# Shaping a nanobody interface against a YdbC family protein

The chemical problem at this site is to cover a greasy surface while accommodating the charges around it. The target, a YdbC family protein from Bacillota, presents hydrophobic side chains from its strands and a helix, interspersed with glutamates, amides and lysines that are costly to bury without partners.

Target sequence: MPHTEKQNNDFKFEIVEKIGVLSTDGKGWRKEINLISFNGKTPLIDIRTWSPENRLGKGVTLNETAFNNLIQIIKNKY

Starting nanobody: EVQLVESGGGVVQPGGSLRLSCAASGSTSRILFMAWYRQAPGKQRELVALISPSGRTLSADSVKGRFTISRVNAKDTVYLQMNSLRPEDTALYYCYMFRFAGDELHLYWGQGTLVTVSS

Predicted complex (target, then binder):
């Protein structure tokens, strides 16, 4: 019996720059911040979880404006 | 501040080649990537190719196998080698840099260099 075929050739991502690991849980899942291009588009700041096997987990992307606003909110609210 | 200066554009026949260069000057530390974008008349600006500090590259599907982005070691200069040029590659080509300045992200654009592919 052949192995099951990998699917979803229409979804692609490329890690353009590894920025950092924010945390690692007891099962080896990592929360990371990276610069990622999804589907060949301009890279965005990406904060998400990754499985120990480096499978893409849940996360959020931030464009330049959103990232800078995050920084300013933290620095200026207190 | 950062200035980006492109050169190497011009008029070339279909099937020809050009090499674009982009020199960065000013505060060029902490670069996340440099890239070439292009914009044809009446169209949106699109990413053509990018290169990261570690040398990782990505290219648009429309130019894969024909265009190569590269970088000179220790310099803030990038090149776009364009081979097998087609009329649809006619566009204004822009250099782009994405970097940290302090703890914020900054983006920089060059003024553009025109590439015309016609017989």
């Amino acid at each position: 019996m052949p192995h099951t075929e990998k699917q979803n050739n229409d979804f692609k991502f490329e890690i353009v720059e590894k920025i950092g690991v924010l945390s690692t849980d007891g099962k080896g899942w990592r929360k990371e911040i990276n610069l990622i291009s999804f589907n060949g588009k301009t890279p965005l700041i990406d904060i998400r979880t990754w499985s120990p096997e480096n499978r893409l987990g849940k996360g959020v992307t931030l464009n330049e404006t959103a990232f800078n606003n995050l920084i300013q909110i933290i620095k200026n609210k207190y | 501040e950062v200035q980006l200066v492109e050169s190497g554009g011009g008029v070339v026949q279909p099937g020809g080649s050009l090499r674009l260069s982009c020199a960065a000057s000013g505060s060029t530390s902490r670069i996340l990537f440099m890239a070439w974008y292009r914009q044809a008349p009446g169209k949106q600006r699109e990413l053509v190719a990018l290169i990261s500090p570690s040398g990782r590259t990505l290219s648009a599907d429309s130019v894969k196998g024909r265009f190569t982005i590269s970088r000179v070691n220790a310099k803030d200069t990038v090149y776009l080698q364009m081979n097998s040029l087609r009329p649809e590659d006619t566009a204004l080509y822009y250099c782009y840099m994405f970097r940290f300045a302090g703890d914020e992200l900054h983006l920089y654009w060059g003024q553009g260099t025109l590439v015309t592919v016609s017989s």

Numbering runs sequentially along each chain and follows no antibody scheme. Every structure and outcome here is computed, so each verdict reflects a model's assessment of the interface, with no measurement behind it.

Initially, the binder's CDR2 lies along target residues Glu14 to Glu17, CDR1 covers target Leu35 and Pro43, and CDR3 follows the helix from target Glu64 to Lys75. Each design changes the template, meaning the best binder so far, and is compared with it.

## The strand edge

The first design has tyrosine in place of Phe33, aspartate in place of Pro53 and arginine in place of His106, and predicted binding is improved. The ring at 33 still covers target Leu35 and Pro43, and position 106 has no lasting contact before or after. Proline only rested against target Glu17, whereas Asp53 forms a backbone hydrogen bond with it, and binder Ser52 gains one to the backbone of target Val16. Removing proline frees a backbone NH, which may outweigh bringing two acids together. Although binder Arg56 loses touch with Val16, this design becomes the template, with all three changes.

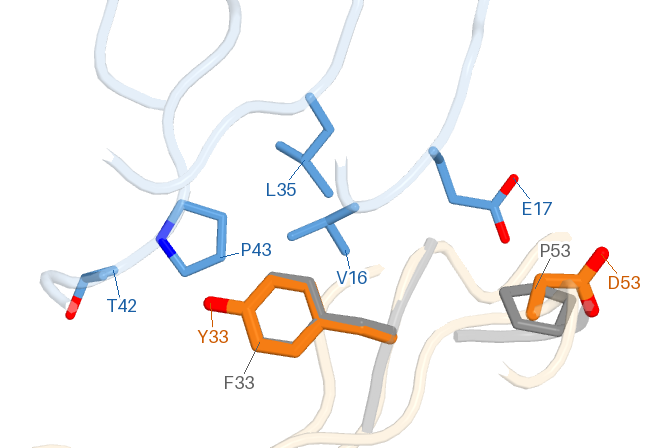
Tyrosine in place of Phe33 and aspartate in place of Pro53 near target Val16, Glu17, Leu35 and Pro43, with old side chains gray, new ones orange and target residues blue. Throughout, dashed lines are the polar contacts of just the one model drawn; a bond that most other predictions lack is treated as absent in the text.

## Where helix and strands meet

With glutamate in place of Asp103 and glycine in place of Leu105, predicted affinity is far lower, and the model cannot place the binder reliably. In the template, Asp103 touches target Ile71 and forms a salt bridge with Lys75, while Leu105 nestles among target Ile45, Glu64 and Phe67 and hydrogen-bonds through its backbone to Asn68. Glutamate preserves the charge, so losing the leucine side chain seems the likelier cause.

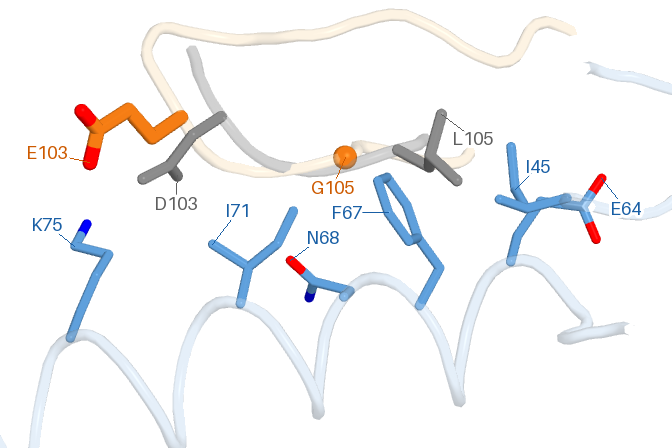
Glutamate in place of Asp103 and glycine in place of Leu105, with target Ile45, Phe67, Asn68 and Lys75.

Arginine in place of Ser54, tryptophan in place of Phe98 and tyrosine in place of Phe100 greatly reduce predicted binding. No dependable pose remains. Ser54 had hydrogen-bonded to target Glu17 through both backbone and side chain, Phe98 had lain against target Leu35 and Glu64, and Phe100 against target Phe67. All three replacements are larger, so crowding is plausible.

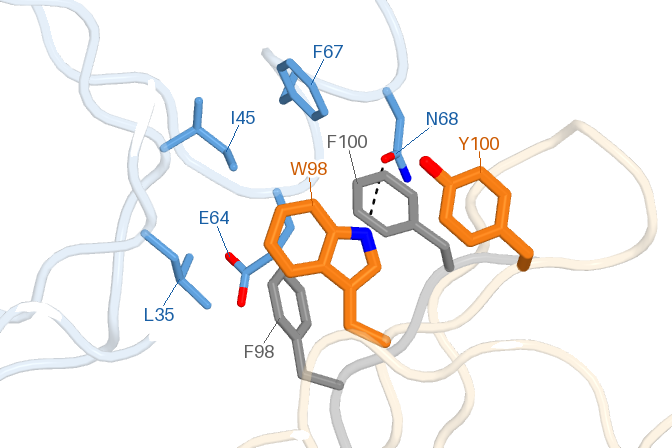
Tryptophan in place of Phe98 and tyrosine in place of Phe100, with target Leu35, Glu64 and Phe67.

The next design puts aspartate in place of Ser52, tyrosine in place of Phe98 and leucine in place of Asp103; predicted affinity is much lower. Tyr98 keeps the old ring's contacts, and Leu103 still meets target Ile71 but cannot pair with Lys75. Ser52 had hydrogen-bonded to target Val16 and Glu17, whereas aspartate only grazes Val16, perhaps repelled by Glu17. Binder residues 53 and 54 also lose their backbone bonds to Glu17, and a new contact between binder Leu32 and target Leu35 does not compensate.

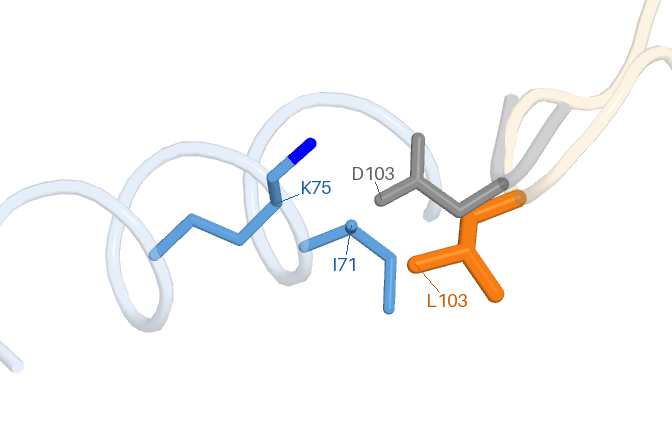
Leucine in place of Asp103, with target Ile71 and Lys75.

Glutamate in place of Asp53, together with tyrosine in place of Phe98, leaves predicted binding essentially unchanged, and the template stays. Glu53 scarcely reaches target Glu17, so losing the backbone bond may be offset by less repulsion. Tyr98 again contacts target Leu35 and Glu64. Its apparent tolerance here suggests that the previous loss arose at 52 or 103.

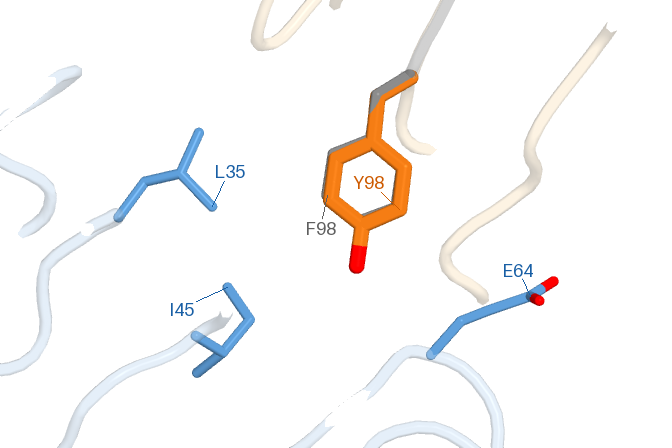
Tyrosine in place of Phe98, with target Leu35, Ile45 and Glu64.

When the binder carries threonine in place of Ser54, tryptophan in place of Phe98 and aspartate in place of Leu105, predicted binding is sharply reduced. The pose becomes uncertain, leaving only the template's contacts to reason from. Aspartate would put a charge into leucine's largely hydrophobic niche beside target Glu64, tryptophan may crowd target Leu35, and threonine adds a branch beside target Glu17.

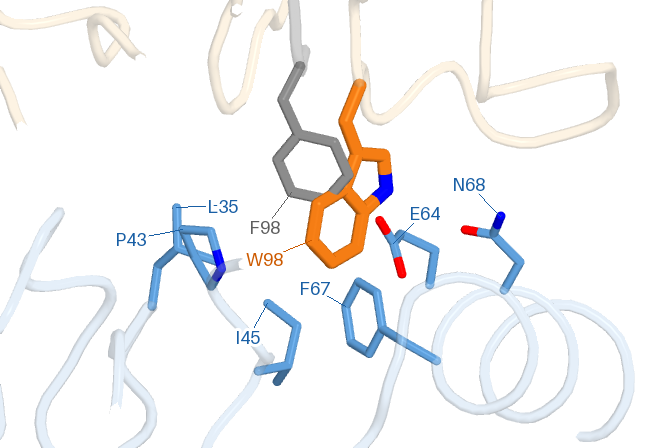
Tryptophan in place of Phe98, with target Leu35, Ile45, Glu64 and Phe67.

## The helix flank and the CDR2 loop

Valine in place of Leu58 and aspartate in place of Glu104 give a far lower predicted affinity, without a trustworthy binding mode. In the template, Leu58 leans on target Glu14 and Glu104 on target Asn68. Both replacements are shorter and might fall short of their partners, though these modest contacts hardly explain so large an effect.

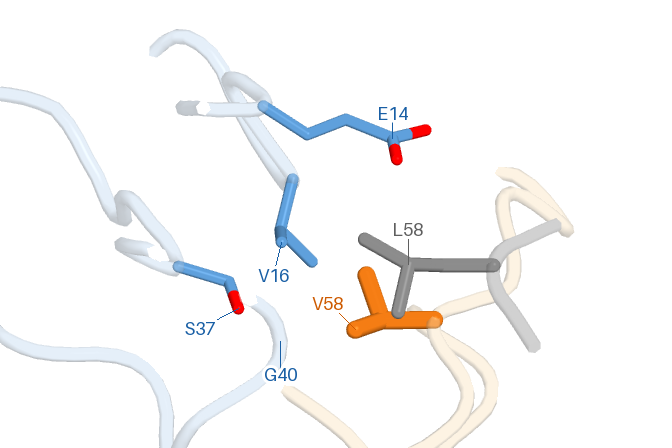
Valine in place of Leu58, with target Glu14, Val16 and Ser37.

With glutamate in place of Leu32 and proline in place of Glu104, predicted binding is heavily reduced and the binder's position is again unresolved. Leu32 only brushed target Glu17 and Leu35, and an acid there could repel the former. Proline at 104, beside target Asn68, may distort the backbone that positions binder Leu105.

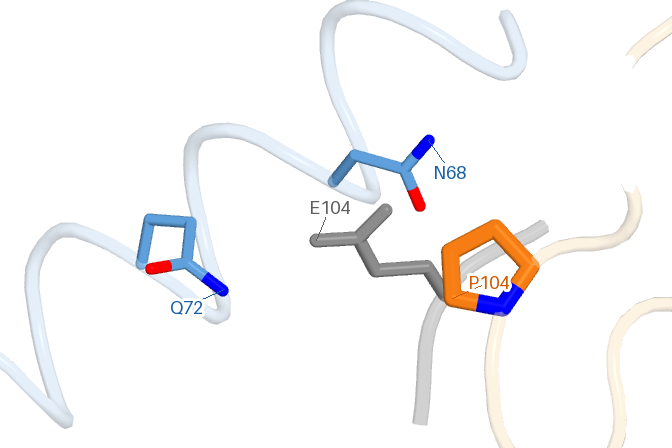
Proline in place of Glu104, laid onto the template's pose beside target Asn68 and Gln72.

Lysine in place of Arg56 and tyrosine in place of Glu104 yield a higher predicted affinity. Lys56 preserves the salt bridge to target Glu14 and lies along that side chain, while giving up arginine's hydrogen bond to the backbone of target Ile15. Where Glu104 touched only target Asn68, tyrosine also covers Ile71 and hydrogen-bonds to Gln72. A ring with a polar tip plausibly suits this mixed surface, although its effect is not isolated. Both changes enter the template.

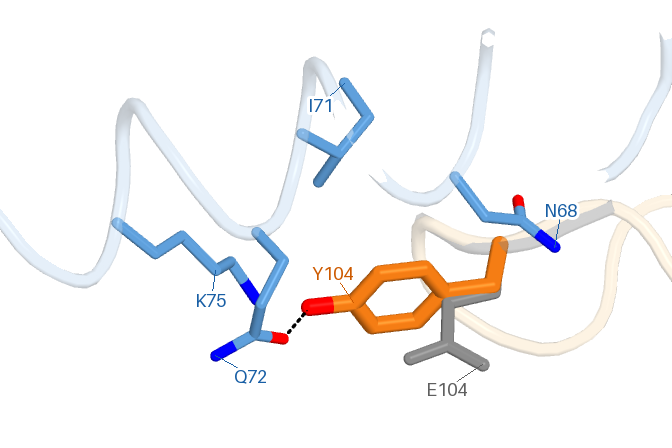
Tyrosine in place of Glu104, with target Asn68, Ile71 and Gln72.

For lysine in place of Ser52, asparagine in place of Ser54 and tryptophan in place of Tyr104, predicted binding is greatly reduced. Lys52 keeps the bond to target Val16 and forms a salt bridge with Glu17, but binder residues 53 and 54 disengage. Trp104 touches target Asn68 and Gln72, losing both Ile71 and the hydrogen bond. Binder Tyr37 gains packing with target Thr42, yet the new contacts apparently cannot replace those lost.

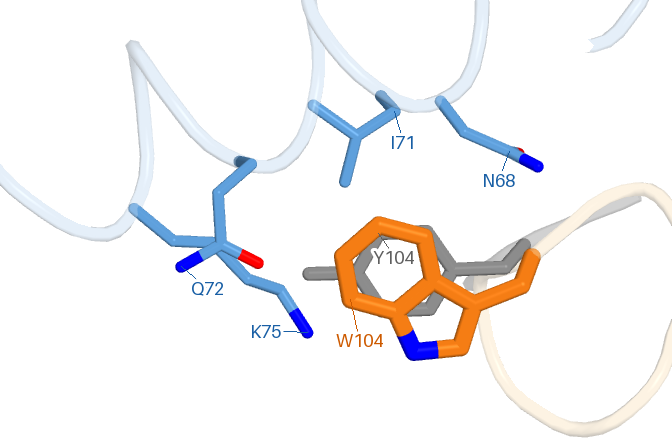
Tryptophan in place of Tyr104, with target Asn68, Ile71 and Gln72.

Glutamate in place of Ser54 and aspartate in place of Tyr104 lower predicted affinity. Serine's hydrogen bonds to target Glu17 give way to an acid pressed against an acid. Asp104 retains only target Asn68, presumably being too short to reach Ile71 and Gln72.

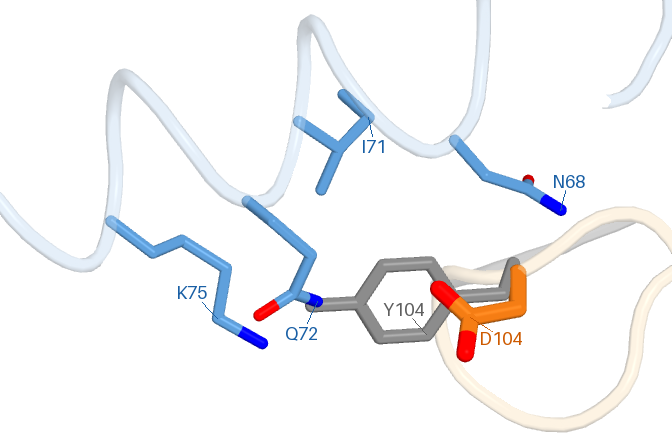
Aspartate in place of Tyr104, with target Asn68, Ile71 and Gln72.

Predicted binding is reduced with phenylalanine in place of Leu50 and phenylalanine in place of Tyr104. Phe50 keeps leucine's contacts with target Val16 and Pro43 and adds Ser37. Phe104 covers target Asn68, Ile71 and Gln72 but has no hydroxyl to bond to the last. Either that missing bond or excess bulk at 50 could be responsible.

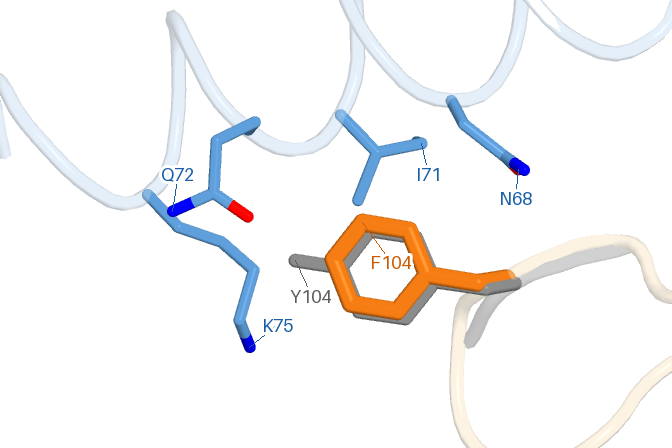
Phenylalanine in place of Tyr104, with target Asn68, Ile71 and Gln72.

## Around the target's glutamates

Glycine in place of Arg30 and serine in place of Leu107 improve predicted binding. Neither residue at 30 engages the target consistently. Leu107 merely rested against target Glu64, whereas serine hydrogen-bonds to it through both backbone and side chain. Giving the carboxylate polar partners is the likely benefit, though an indirect effect of glycine remains possible. The template takes both changes.

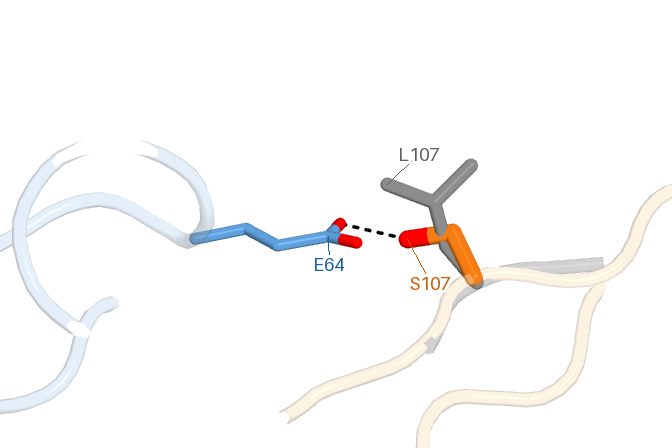
Serine in place of Leu107, with target Glu64.

A design with arginine in place of Ser54, alanine in place of Asp103 and arginine in place of Tyr104 has lower predicted affinity. Arg54 keeps the backbone bond to target Glu17 and adds a salt bridge. However, Ala103 loses the pairing with target Lys75 and only skims Phe67 and Ile71, while Arg104 holds target Asn68 alone. The losses along the helix may outweigh any gain at the strand.

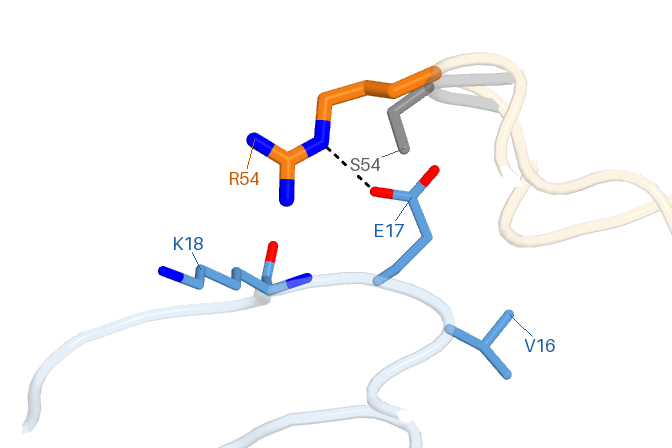
Arginine in place of Ser54, with target Val16, Glu17 and Lys18.

Histidine in place of Ser52, arginine in place of Ser54 and tyrosine in place of Leu58 leave predicted binding far weaker. His52 touches target Val16 but makes none of serine's hydrogen bonds. Binder residues 53 and 54 lose target Glu17, and Tyr58 leaves target Glu14. Since Arg54 reached Glu17 in the preceding design, bulk at 52 or 58 probably displaces the loop.

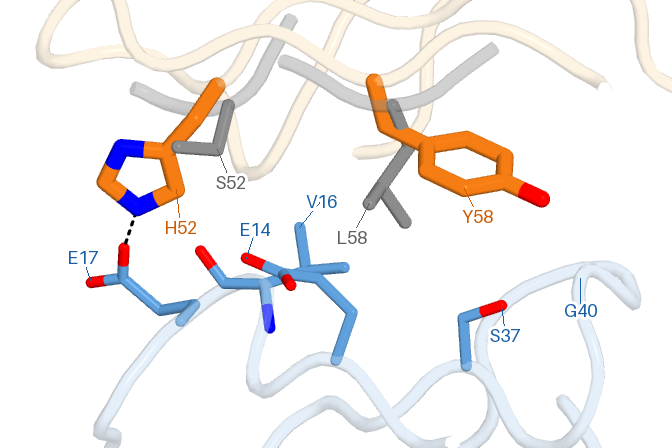
Histidine in place of Ser52 and tyrosine in place of Leu58, with target Glu14, Val16 and Glu17.

With isoleucine in place of Ser54 and proline in place of Ser107, predicted affinity is much lower. Ile54 retains the backbone bond to target Glu17 but swaps the hydroxyl bond for nonpolar contact, and binder Ser52 sits less closely against that glutamate. Pro107, lacking both hydroxyl and backbone NH, simply abuts target Glu64. Both acids thus lose hydrogen-bond partners, a likely source of the decline.

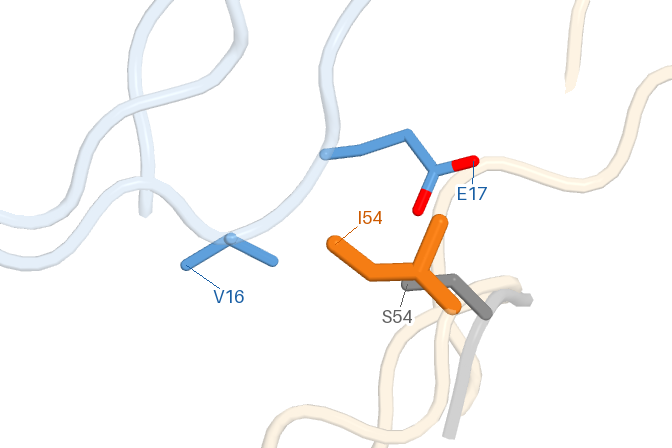
Isoleucine in place of Ser54, with target Val16 and Glu17.

## The interface as a whole

The best design carries Gly30, Tyr33, Asp53, Lys56, Tyr104, Arg106 and Ser107. Its predicted binding is greatly improved over the start, and its interface is modelled with confidence.

Final nanobody: EVQLVESGGGVVQPGGSLRLSCAASGSTSGILYMAWYRQAPGKQRELVALISDSGKTLSADSVKGRFTISRVNAKDTVYLQMNSLRPEDTALYYCYMFRFAGDYLRSYWGQGTLVTVSS

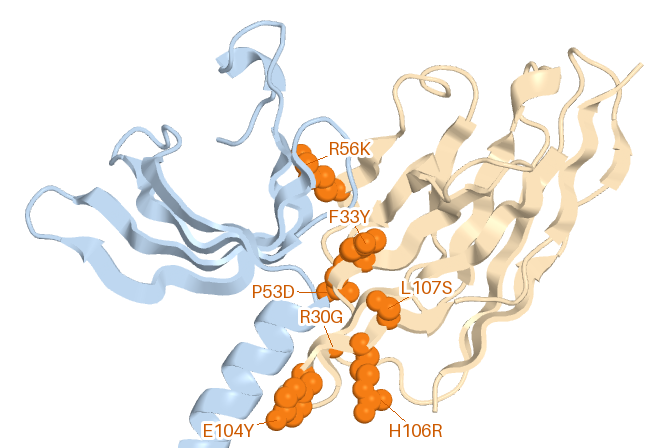
The final complex, with the target pale blue, the binder pale orange and side chains that differ from the start as orange spheres.

Because changes came in groups, preferences at single positions remain inferences. The predictions favor a hydrophobic center: binder Tyr33 and Leu50 over target Val16 and Pro43, phenylalanine or tyrosine at 98 against target Leu35, and Phe100 and Leu105 against target Phe67. Framework Tyr37 adds a hydrogen bond to target Thr42.

Around this center, they favor small hydrogen-bond donors: serines at binder positions 52 and 54 for target Glu17, and at 107 for target Glu64. A positive side chain at 56, supported by Leu58, meets target Glu14, and aspartate at 103 meets target Lys75. At 104, tyrosine offers both a ring for target Ile71 and a hydroxyl for Gln72.

The predictions argue against bulk or charge at 52, an acid or a branched side chain at 54, tryptophan at 98, removing leucine from 58 or 105, and proline at 104 or 107. They give little reason to add a salt bridge at the expense of the surrounding hydrogen bonds.